An antibody Fv against a DUF427 domain-containing protein

The starting design is an antibody Fv, with paired heavy and light variable domains, set against the loops and strands of a DUF427 domain-containing protein. Every structure and binding outcome here comes from prediction, and none from measurement.

Target: MSTGHRITIEQGTEHVRVVRDGQTIAESHSPLLLRETGCPVRYYLPPEDVRTELLTPSDTSTHCPFKGDASYWSLAGAPDLVWAYPTPKAEVAQVKDHFCFYDTEVVAA

Starting design: VH: QVQLVQSGAEVKKPGASVKVSCKASGYTFNYGPINWVRQAPGQGLEWIGWIDPATGETKYNEKFKGRVTMTRDTSISTAYMELSRLRSDDTAVYYCATTKSPNTYYIAYWGQGTLVTVSS VL: DIQMTQSPSSLSASVGDRVTITCKASQNIDEVLAWFQQKPGKAPKALIYSASYLYSGVPSRFSGSGSGTDFTLTISSLQPEDFATYYCQQLMSLPWTFGQGTKLEIK

The predicted pose of the binder on its target:
């Protein structure tokens, strides 16, 4: 049975955008919305919606007991701004290789 | 460098209310929840609750539900905790605390603490 | 609520000693456990997250282990600045709860 910690993932239709220094880094109409106990909602973006050529891989890694190991990327002048779960745990397999950004803007309709 | 700077010490009488502030800097205020934790003199740590700075949503430890209100003002990157109907056993240092990593909820940074003394 | 019980409540040790502090959860919390150090008059300082991962800037003499219900914080060679009280915290389910603390005194 549930341990009181909950993660839910739903396919979103929100228009989300990541802009830094006037440059659009990522923009999606199909973010995954990840909701987790004790955390704000996070937007996980499909890799095809991200300008991955602008990202520099980082040596930083963090561990989440529920999602697995996160890998990080830096954007020019902004270390470890972006993360993803390349080998997510089974319960959150949907987020595999989706990018989550420190600052994600929900664009008004 | 993440900083959480809290308001100064307070002396209150039983039955009064206190509101402690916690100003964040060195990171985006919507980064993760602001937790409030207290410590009575000579005692351990007790989690009071947290607030999501982005939405204002709160979760309270049931022990404090009905007496605690957590709010924030995103325009000045400040979180608040108000505790009402104070009793002498509410005397404690009150801490705000937040996470370093946007994909974890483990506390990494603590404010300096605010001593609240409740005495007749 | 998940109860966290630390052992021992206090201990004395000499510089250079290997010190072990334990934390027991009242139910399974997987590895969702953090350790904190608190010196008198100061805010707590984060040491370890997810049972065994050190925060940046924490000396390598600190280590954590365990999963499920039984967890251990180890200081491999005690230093004078390690005089403090140590707390574990579970983050598996709300409300987040702390152990009662272990006071480490250095002789």
């Amino acid at each position: 049975m549930s341990t009181g910690h909950r993660i839910t993932i739903e396919q979103g239709t929100e228009h989300v955008r990541v802009v830094r220094d006037g440059q659009t880094i990522a923009e999606s109409h199909s973010p995954l919305l990840l909701r987790e106990t004790g955390c704000p909602v996070r937007y996980y973006l499909p890799p095809e919606d991200v300008r991955t050529e602008l990202l520099t891989p980082s040596d930083t890694s963090t561990h989440c007991p529920f999602k697995g190991d996160a890998s990080y990327w830096s954007l020019a002048g902004a270390p470890d701004l972006v993360w993803a779960y390349p080998t997510p745990k089974a319960e959150v397999a949907q987020v595999k290789d989706h990018f989550c950004f420190y600052d994600t803007e929900v664009v008004a309709a | 460098q993440v900083q959480l700077v809290q308001s100064g010490a307070e002396v209150k009488k039983p039955g009064a209310s206190v509101k402690v502030s916690c100003k964040a800097s060195g990171y985006t205020f919507n980064y993760g929840p602001i937790n409030w934790v207290r410590q009575a003199p000579g005692q351990g740590l007790e989690w009071i609750g947290w607030i999501d700075p982005a939405t204002g949503e709160t979760k309270y430890n049931e022990k404090f539900k009905g007496r605690v209100t957590m709010t924030r003002d995103t325009s000045i990157s400040t979180a608040y905790m108000e505790l009402s109907r104070l009793r002498s056993d509410d005397t404690a240092v009150y801490y705000c605390a937040t996470t370093k990593s946007p994909n974890t909820y483990y506390i990494a940074y603590w404010g300096q603490g605010t001593l609240v003394t409740v005495s007749s | 609520d998940i109860q966290m019980t630390q052992s021992p409540s206090s201990l004395s040790a000499s510089v250079g000693d290997r010190v072990t502090i334990t934390c027991k959860a009242s139910q399974n919390i997987d590895e969702v456990l953090a350790w904190f150090q608190q010196k008198p008059g100061k805010a707590p300082k984060a040491l370890i997250y997810s049972a065994s991962y050190l925060y940046s800037g924490v000396p390598s003499r600190f280590s954590g282990s365990g999963s499920g219900t039984d967890f251990t914080l180890t200081i491999s060679s005690l230093q004078p600045e390690d005089f403090a009280t140590y707390y574990c915290q579970q983050l598996m389910s709300l409300p987040w709860t702390f152990g009662q603390g272990t006071k480490l005194e250095i002789k």

Numbering is sequential along each chain. The heavy chain's first two loops lie over the target's Gly38, Pro40, Arg42 and Tyr102, while its third reaches Tyr72, Trp83 and Tyr85. The light chain covers the target's His63, Pro65 and Phe66 and meets its N-terminal segment at Gly4 and His5. Each step alters the working design, the best so far, and is judged against it.

Swap in heavy Tyr31 to Asp, Asp52 to Ile and Thr104 to Pro, and the Fv becomes a stronger predicted binder. Heavy Asp31 keeps the backbone hydrogen bond to target Arg42 and the packing on Tyr102, despite lying near the like charge of Asp103. Heavy Ile52 extends contact from target Pro40 to Gly38 and Cys39, and heavy Pro104 settles on target Glu36 and Cys39. The pose shifts, bringing new hydrogen bonds from heavy Thr28 to target Asp103 and from light Tyr49 to the target's His63 backbone. Credit cannot be divided here, and all three substitutions carry forward.

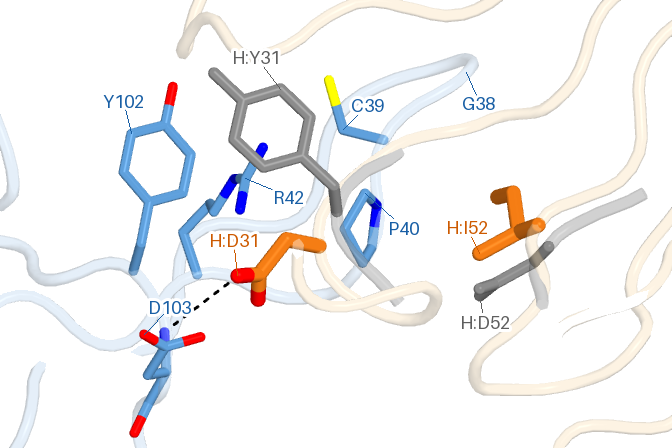
Heavy Tyr31 to Asp and Asp52 to Ile, with old side chains gray, new ones orange, and target residues including Pro40, Arg42 and Asp103 blue. Dashes in these pictures mark polar contacts in a single prediction; the text counts only contacts that most of the models share.

Heavy Thr28 to Asp with Lys100 to Phe is a predicted regression. Heavy Phe100 packs on target Tyr102 as the lysine does, but heavy Asp28 trades a hydrogen bond to target Asp103 for a like-charge encounter. Repulsion is a plausible cause, though the paired change leaves it unproven.

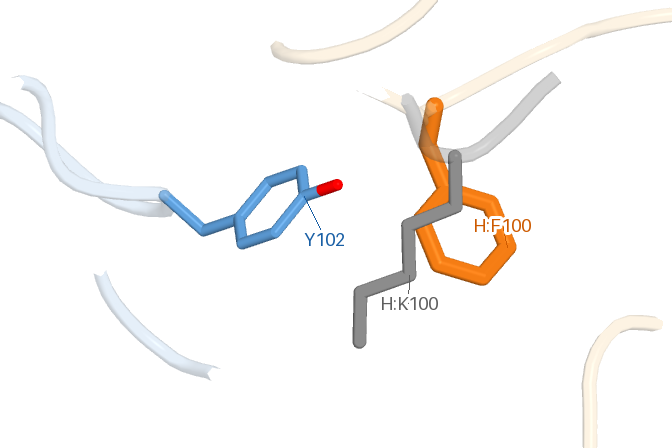
Heavy Lys100 to Phe beside target Tyr102.

Light Tyr49 to Phe appears detrimental to predicted binding. This framework tyrosine packs on target Thr62 and His63 and hydrogen-bonds to the His63 backbone. Phenylalanine only grazes His63, suggesting that the hydroxyl holds the ring against the target.

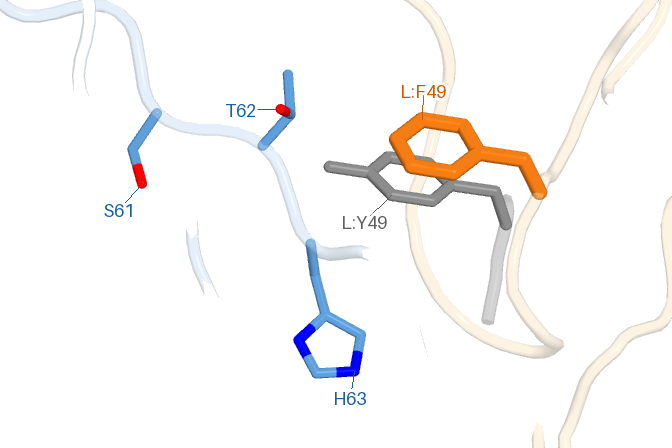
Light Tyr49 to Phe beside target Ser61, Thr62 and His63.

Modelling suggests that with heavy Ser101 to Gln the Fv loses affinity. Glutamine keeps the backbone hydrogen bond to target Tyr102 and adds packing there and on Arg42, but heavy Asn103 leaves target Cys64. The larger side chain may unsettle the third heavy loop.

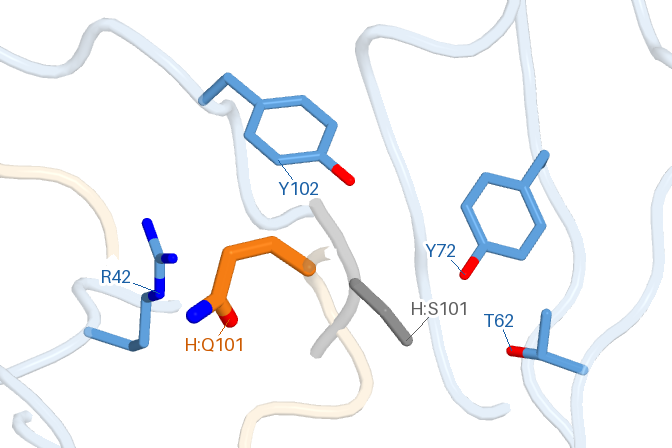
Heavy Ser101 to Gln among target Arg42, Thr62, Tyr72 and Tyr102.

As a result of heavy Pro104 to Gly and light Tyr49 to Asp, computed affinity decreases. Glycine gives up the proline's packing on target Glu36 and Cys39 and probably loosens the loop. The short aspartate scarcely reaches target His63 and loses the bond to its backbone. Either loss could account for the decline.

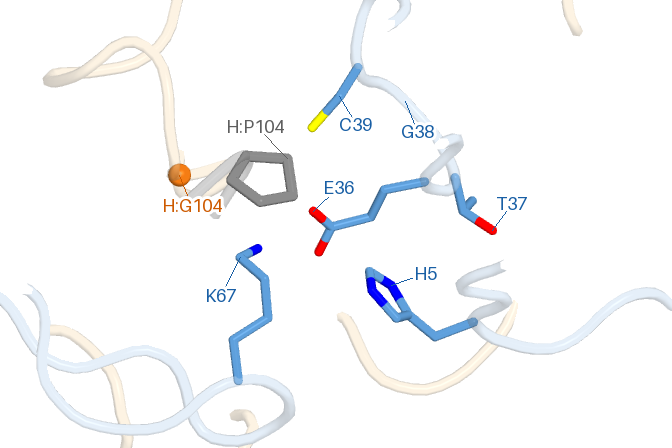
Heavy Pro104 to Gly near target Glu36 and Cys39.

With heavy Lys100 to Glu, the Fv underperforms the working design in the model. Lysine's long aliphatic stem lies against target Tyr102, whereas glutamate finds no lasting contact. An acid may also be poorly suited to the neighbourhood of target Asp103.

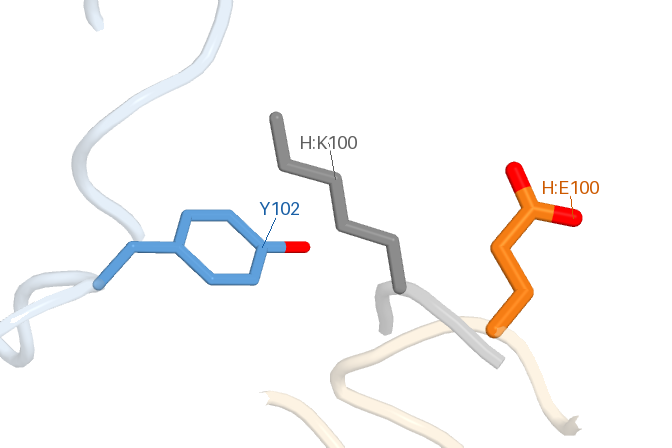
Heavy Lys100 to Glu beside target Tyr102.

Swap in light Ser93 to Tyr, and predicted binding strengthens. The serine has no stable contact in this pose, while tyrosine packs on target Gly4. Glycine leaves its backbone exposed, which probably suits a flat ring. The tyrosine joins the working design.

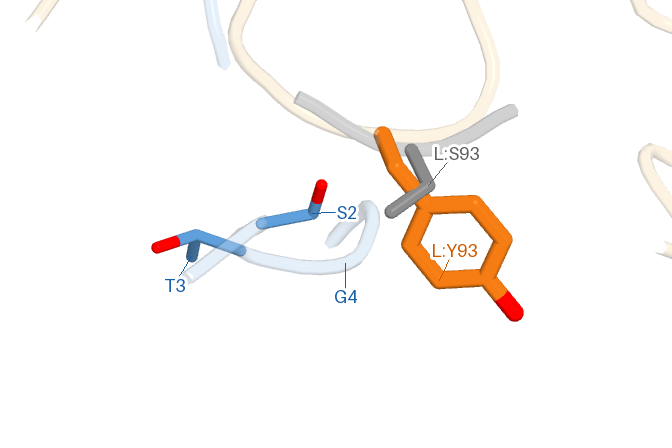
Light Ser93 to Tyr beside target Ser2, Thr3 and Gly4.

Heavy Tyr105 to Trp brings essentially no predicted change. Tyrosine hydrogen-bonds to target His5 and packs on His5 and Phe66, while tryptophan lies on Cys64 and Pro65 instead. One set of contacts seems to replace another of similar worth, and the tyrosine stays.

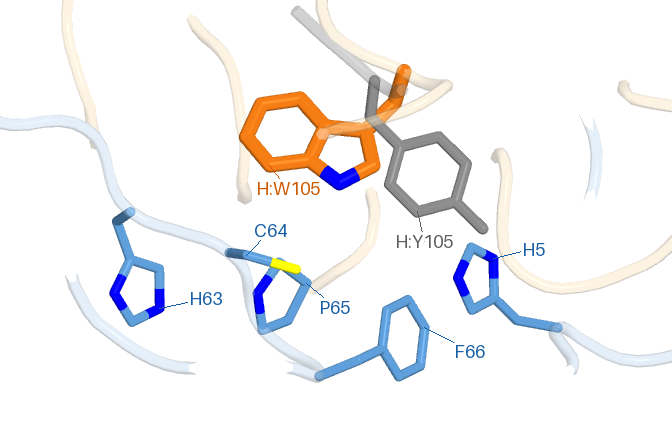
Heavy Tyr105 to Trp among target His5, Cys64, Pro65 and Phe66.

Heavy Asn103 to Gly, with light Tyr49 to Phe and Tyr93 to Trp, appears harmful to modelled binding. Light Trp93 adds contact with target Ser2, but heavy Gly103 and light Phe49 each surrender a hydrogen bond to the target's His63 backbone. The phenylalanine is unfavourable even alone, so the share of the other substitutions is uncertain.

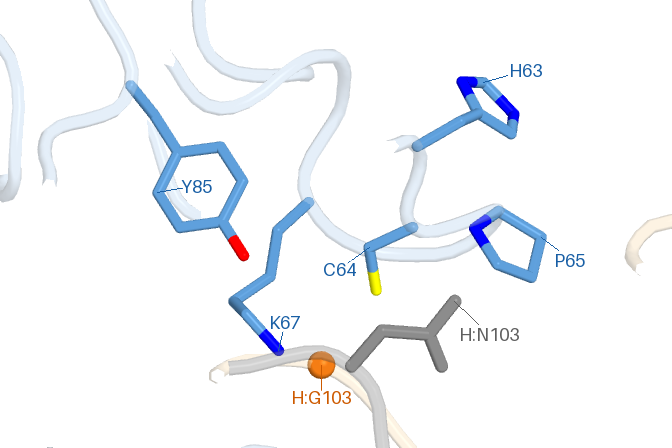
Heavy Asn103 to Gly near target His63, Cys64 and Lys67.

The model indicates that with heavy Asp31 to Pro the Fv loses a great deal of affinity. Aspartate here bonds through its backbone to target Arg42, packs on Tyr102 and now also hydrogen-bonds to the Asp103 backbone. Proline merely brushes this patch, probably because its ring constrains the loop and offers no polar side chain.

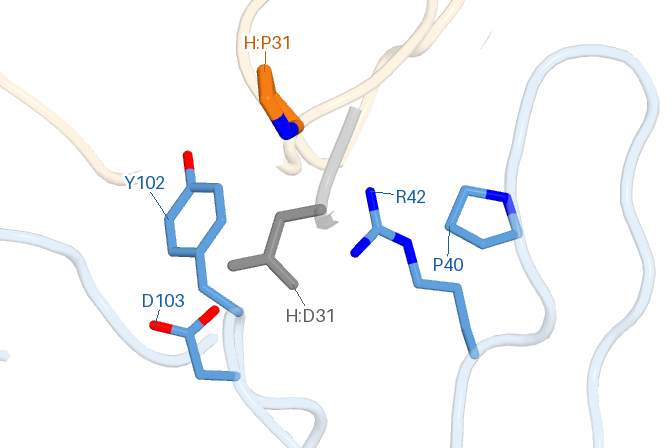
Heavy Asp31 to Pro among target Pro40, Arg42, Tyr102 and Asp103.

Following heavy Ile52 to Val, expected affinity falls sharply. Isoleucine spans target Gly38, Cys39 and Pro40, whereas valine, one carbon smaller, reaches only Gly38. Even a new salt bridge between heavy Asp31 and target Arg42 does not compensate, which suggests that close nonpolar fit matters greatly here.

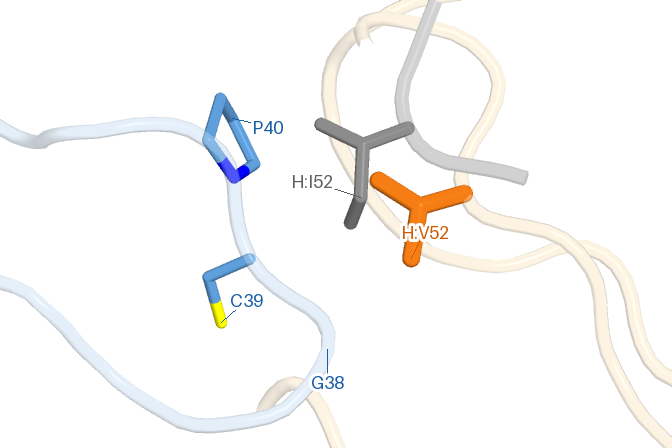
Heavy Ile52 to Val beside target Gly38, Cys39 and Pro40.

With heavy Asn30 to Met and Asp31 to Lys, the Fv falls far short of the working design in prediction. Heavy position 30 hardly meets the target either way. Heavy Lys31 forms a salt bridge with target Asp103, but the hydrogen bond to that residue's backbone goes, as does the bond from heavy Thr28. The charge pair may come at the expense of better-placed bonds.

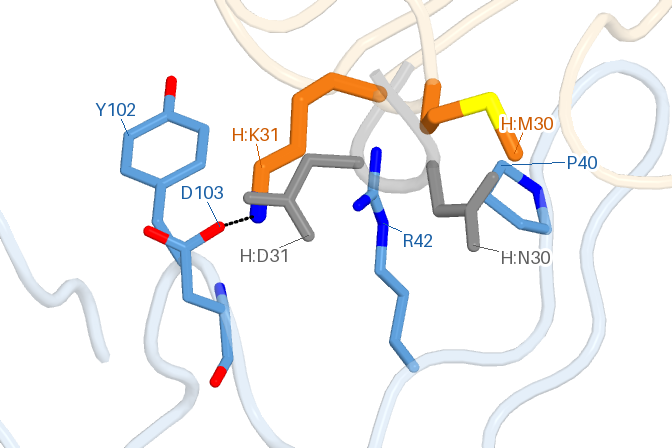
Heavy Asp31 to Lys and Asn30 to Met near target Pro40, Arg42, Tyr102 and Asp103.

Swap in light Leu94 to Tyr, and the Fv ends up a much weaker predicted binder. Leucine only skims the target's N-terminus, while tyrosine packs on Gly4 and Thr37. Meanwhile heavy Pro102 loses its backbone bond to target Lys67, and heavy Pro104 leaves target Glu36. The ring may wedge the partners out of register.

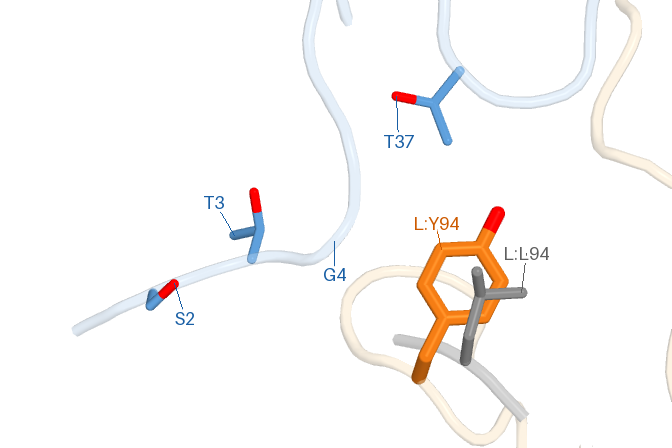
Light Leu94 to Tyr near target Thr3, Gly4 and Thr37.

Heavy Pro33 to Ala is a predicted improvement. Alanine gives up most of the proline's contact with target Gly38, but light Met92 and Leu94 gain backbone-to-backbone hydrogen bonds with target His5 and Thr3, respectively. Heavy Ser101 also moves its backbone bond from target Tyr102 to Arg42. The smaller residue perhaps lets the whole Fv seat better, and it is retained.

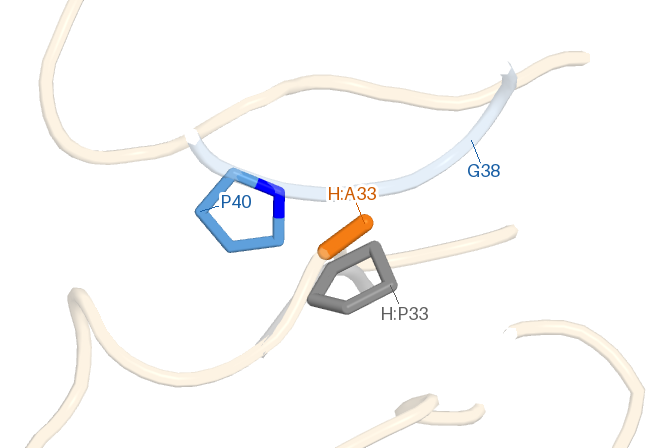
Heavy Pro33 to Ala beside target Gly38 and Pro40.

Heavy Asn30 to Asp and Asp31 to Arg, with light Tyr93 to Leu, appear highly detrimental to computed binding. Heavy position 30 remains peripheral. Like lysine, heavy Arg31 pairs with target Asp103, while the bonds from heavy Thr28 and to the Asp103 backbone disappear. Light Leu93 keeps only target Gly4, where tyrosine now covers Ser2 through Gly4. Both sites may contribute.

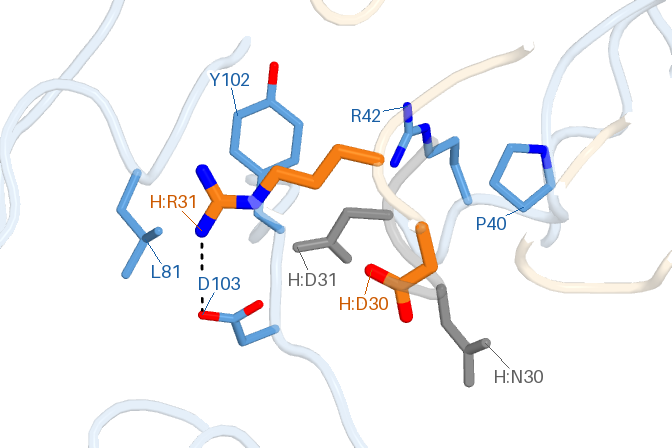
Heavy Asp31 to Arg and Asn30 to Asp near target Pro40, Arg42, Tyr102 and Asp103.

Modelling suggests that with heavy Ala54 to Gly and Tyr105 to Trp the Fv gains affinity. Tryptophan now packs on target His5, Glu36, Cys39 and Phe66 and hydrogen-bonds to Glu36, replacing the tyrosine's bond to His5. Neither residue at heavy position 54 holds a contact. Since tryptophan alone makes no difference in the earlier design, its new fit may depend on heavy Gly54, heavy Ala33 or both. The pair carries forward.

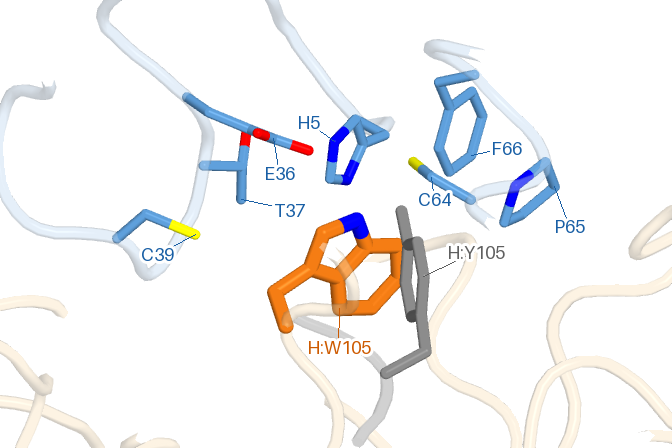
Heavy Tyr105 to Trp among target His5, Glu36, Cys39 and Phe66.

As a result of light Tyr49 to Ile, predicted affinity decreases. Isoleucine makes only glancing contact with target His63 and cannot bond to its backbone. Heavy Tyr106 takes up that bond, apparently without making good the loss.

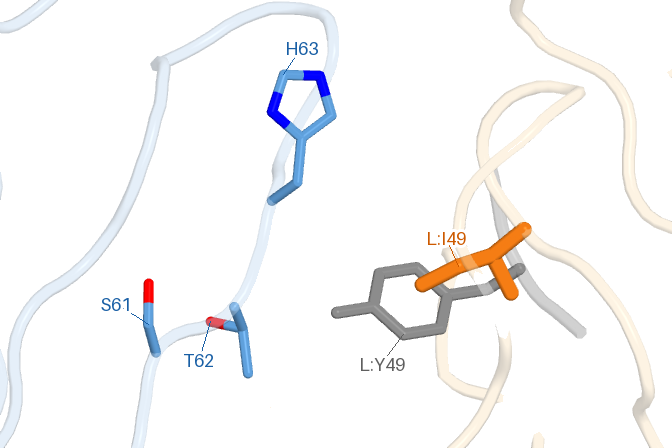
Light Tyr49 to Ile beside target Ser61, Thr62 and His63.

With heavy Ser101 to His, the Fv trails the working design in the model. Serine by now only brushes target Arg42 and Tyr102, while histidine packs on Thr62. The contacts do not explain the decline, though glutamine's similar result suggests a preference for a small residue.

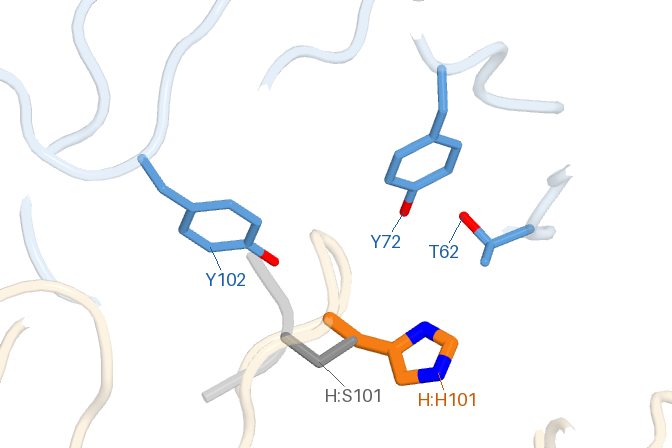
Heavy Ser101 to His near target Thr62, Tyr72 and Tyr102.

The best design overall carries heavy Asp31, Ala33, Ile52, Gly54, Pro104 and Trp105, with light Tyr93. It is predicted to bind far better than the starting design, through a confidently modelled interface.

Final design: VH: QVQLVQSGAEVKKPGASVKVSCKASGYTFNDGAINWVRQAPGQGLEWIGWIIPGTGETKYNEKFKGRVTMTRDTSISTAYMELSRLRSDDTAVYYCATTKSPNPWYIAYWGQGTLVTVSS VL: DIQMTQSPSSLSASVGDRVTITCKASQNIDEVLAWFQQKPGKAPKALIYSASYLYSGVPSRFSGSGSGTDFTLTISSLQPEDFATYYCQQLMYLPWTFGQGTKLEIK

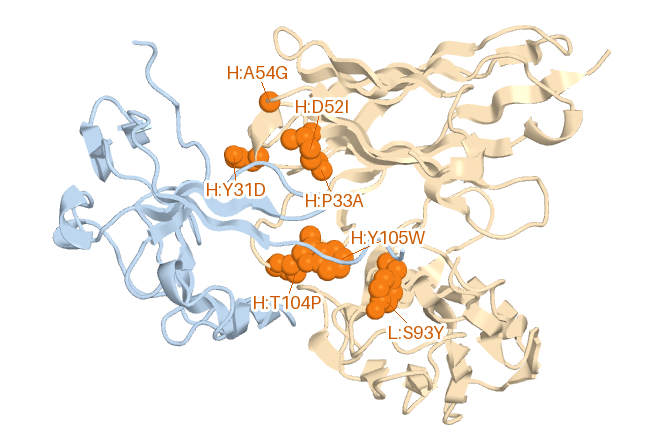
The final complex, with the target pale blue, the binder pale orange and side chains that differ from the start as orange spheres.

Against this target, the predictions favour close packing on the Gly38 to Pro40 loop, supplied by heavy Trp50 and Ile52, with a small residue at heavy 33. They favour a large aromatic at heavy 105, between target His5, Glu36 and Phe66. Around target Arg42, Tyr102 and Asp103, the preferred arrangement is short hydrogen-bonding side chains at heavy 28 and 31, with lysine at heavy 100. On the light chain, the predictions favour Tyr49, whose ring and hydroxyl suit target His63, and Tyr93 along the target's N-terminal segment, flanked by backbone bonds from Met92 and Leu94.

The same predictions argue against proline at heavy 31, a shorter side chain at heavy 52, an acid at heavy 100, replacing light Tyr49, and added bulk at heavy 101 or light 94. Basic residues at heavy 31 and glycines at heavy 103 or 104 also fare poorly, though only tested alongside other substitutions. In these models, a new salt bridge or extra packing is a poor bargain when it displaces the contacts around it.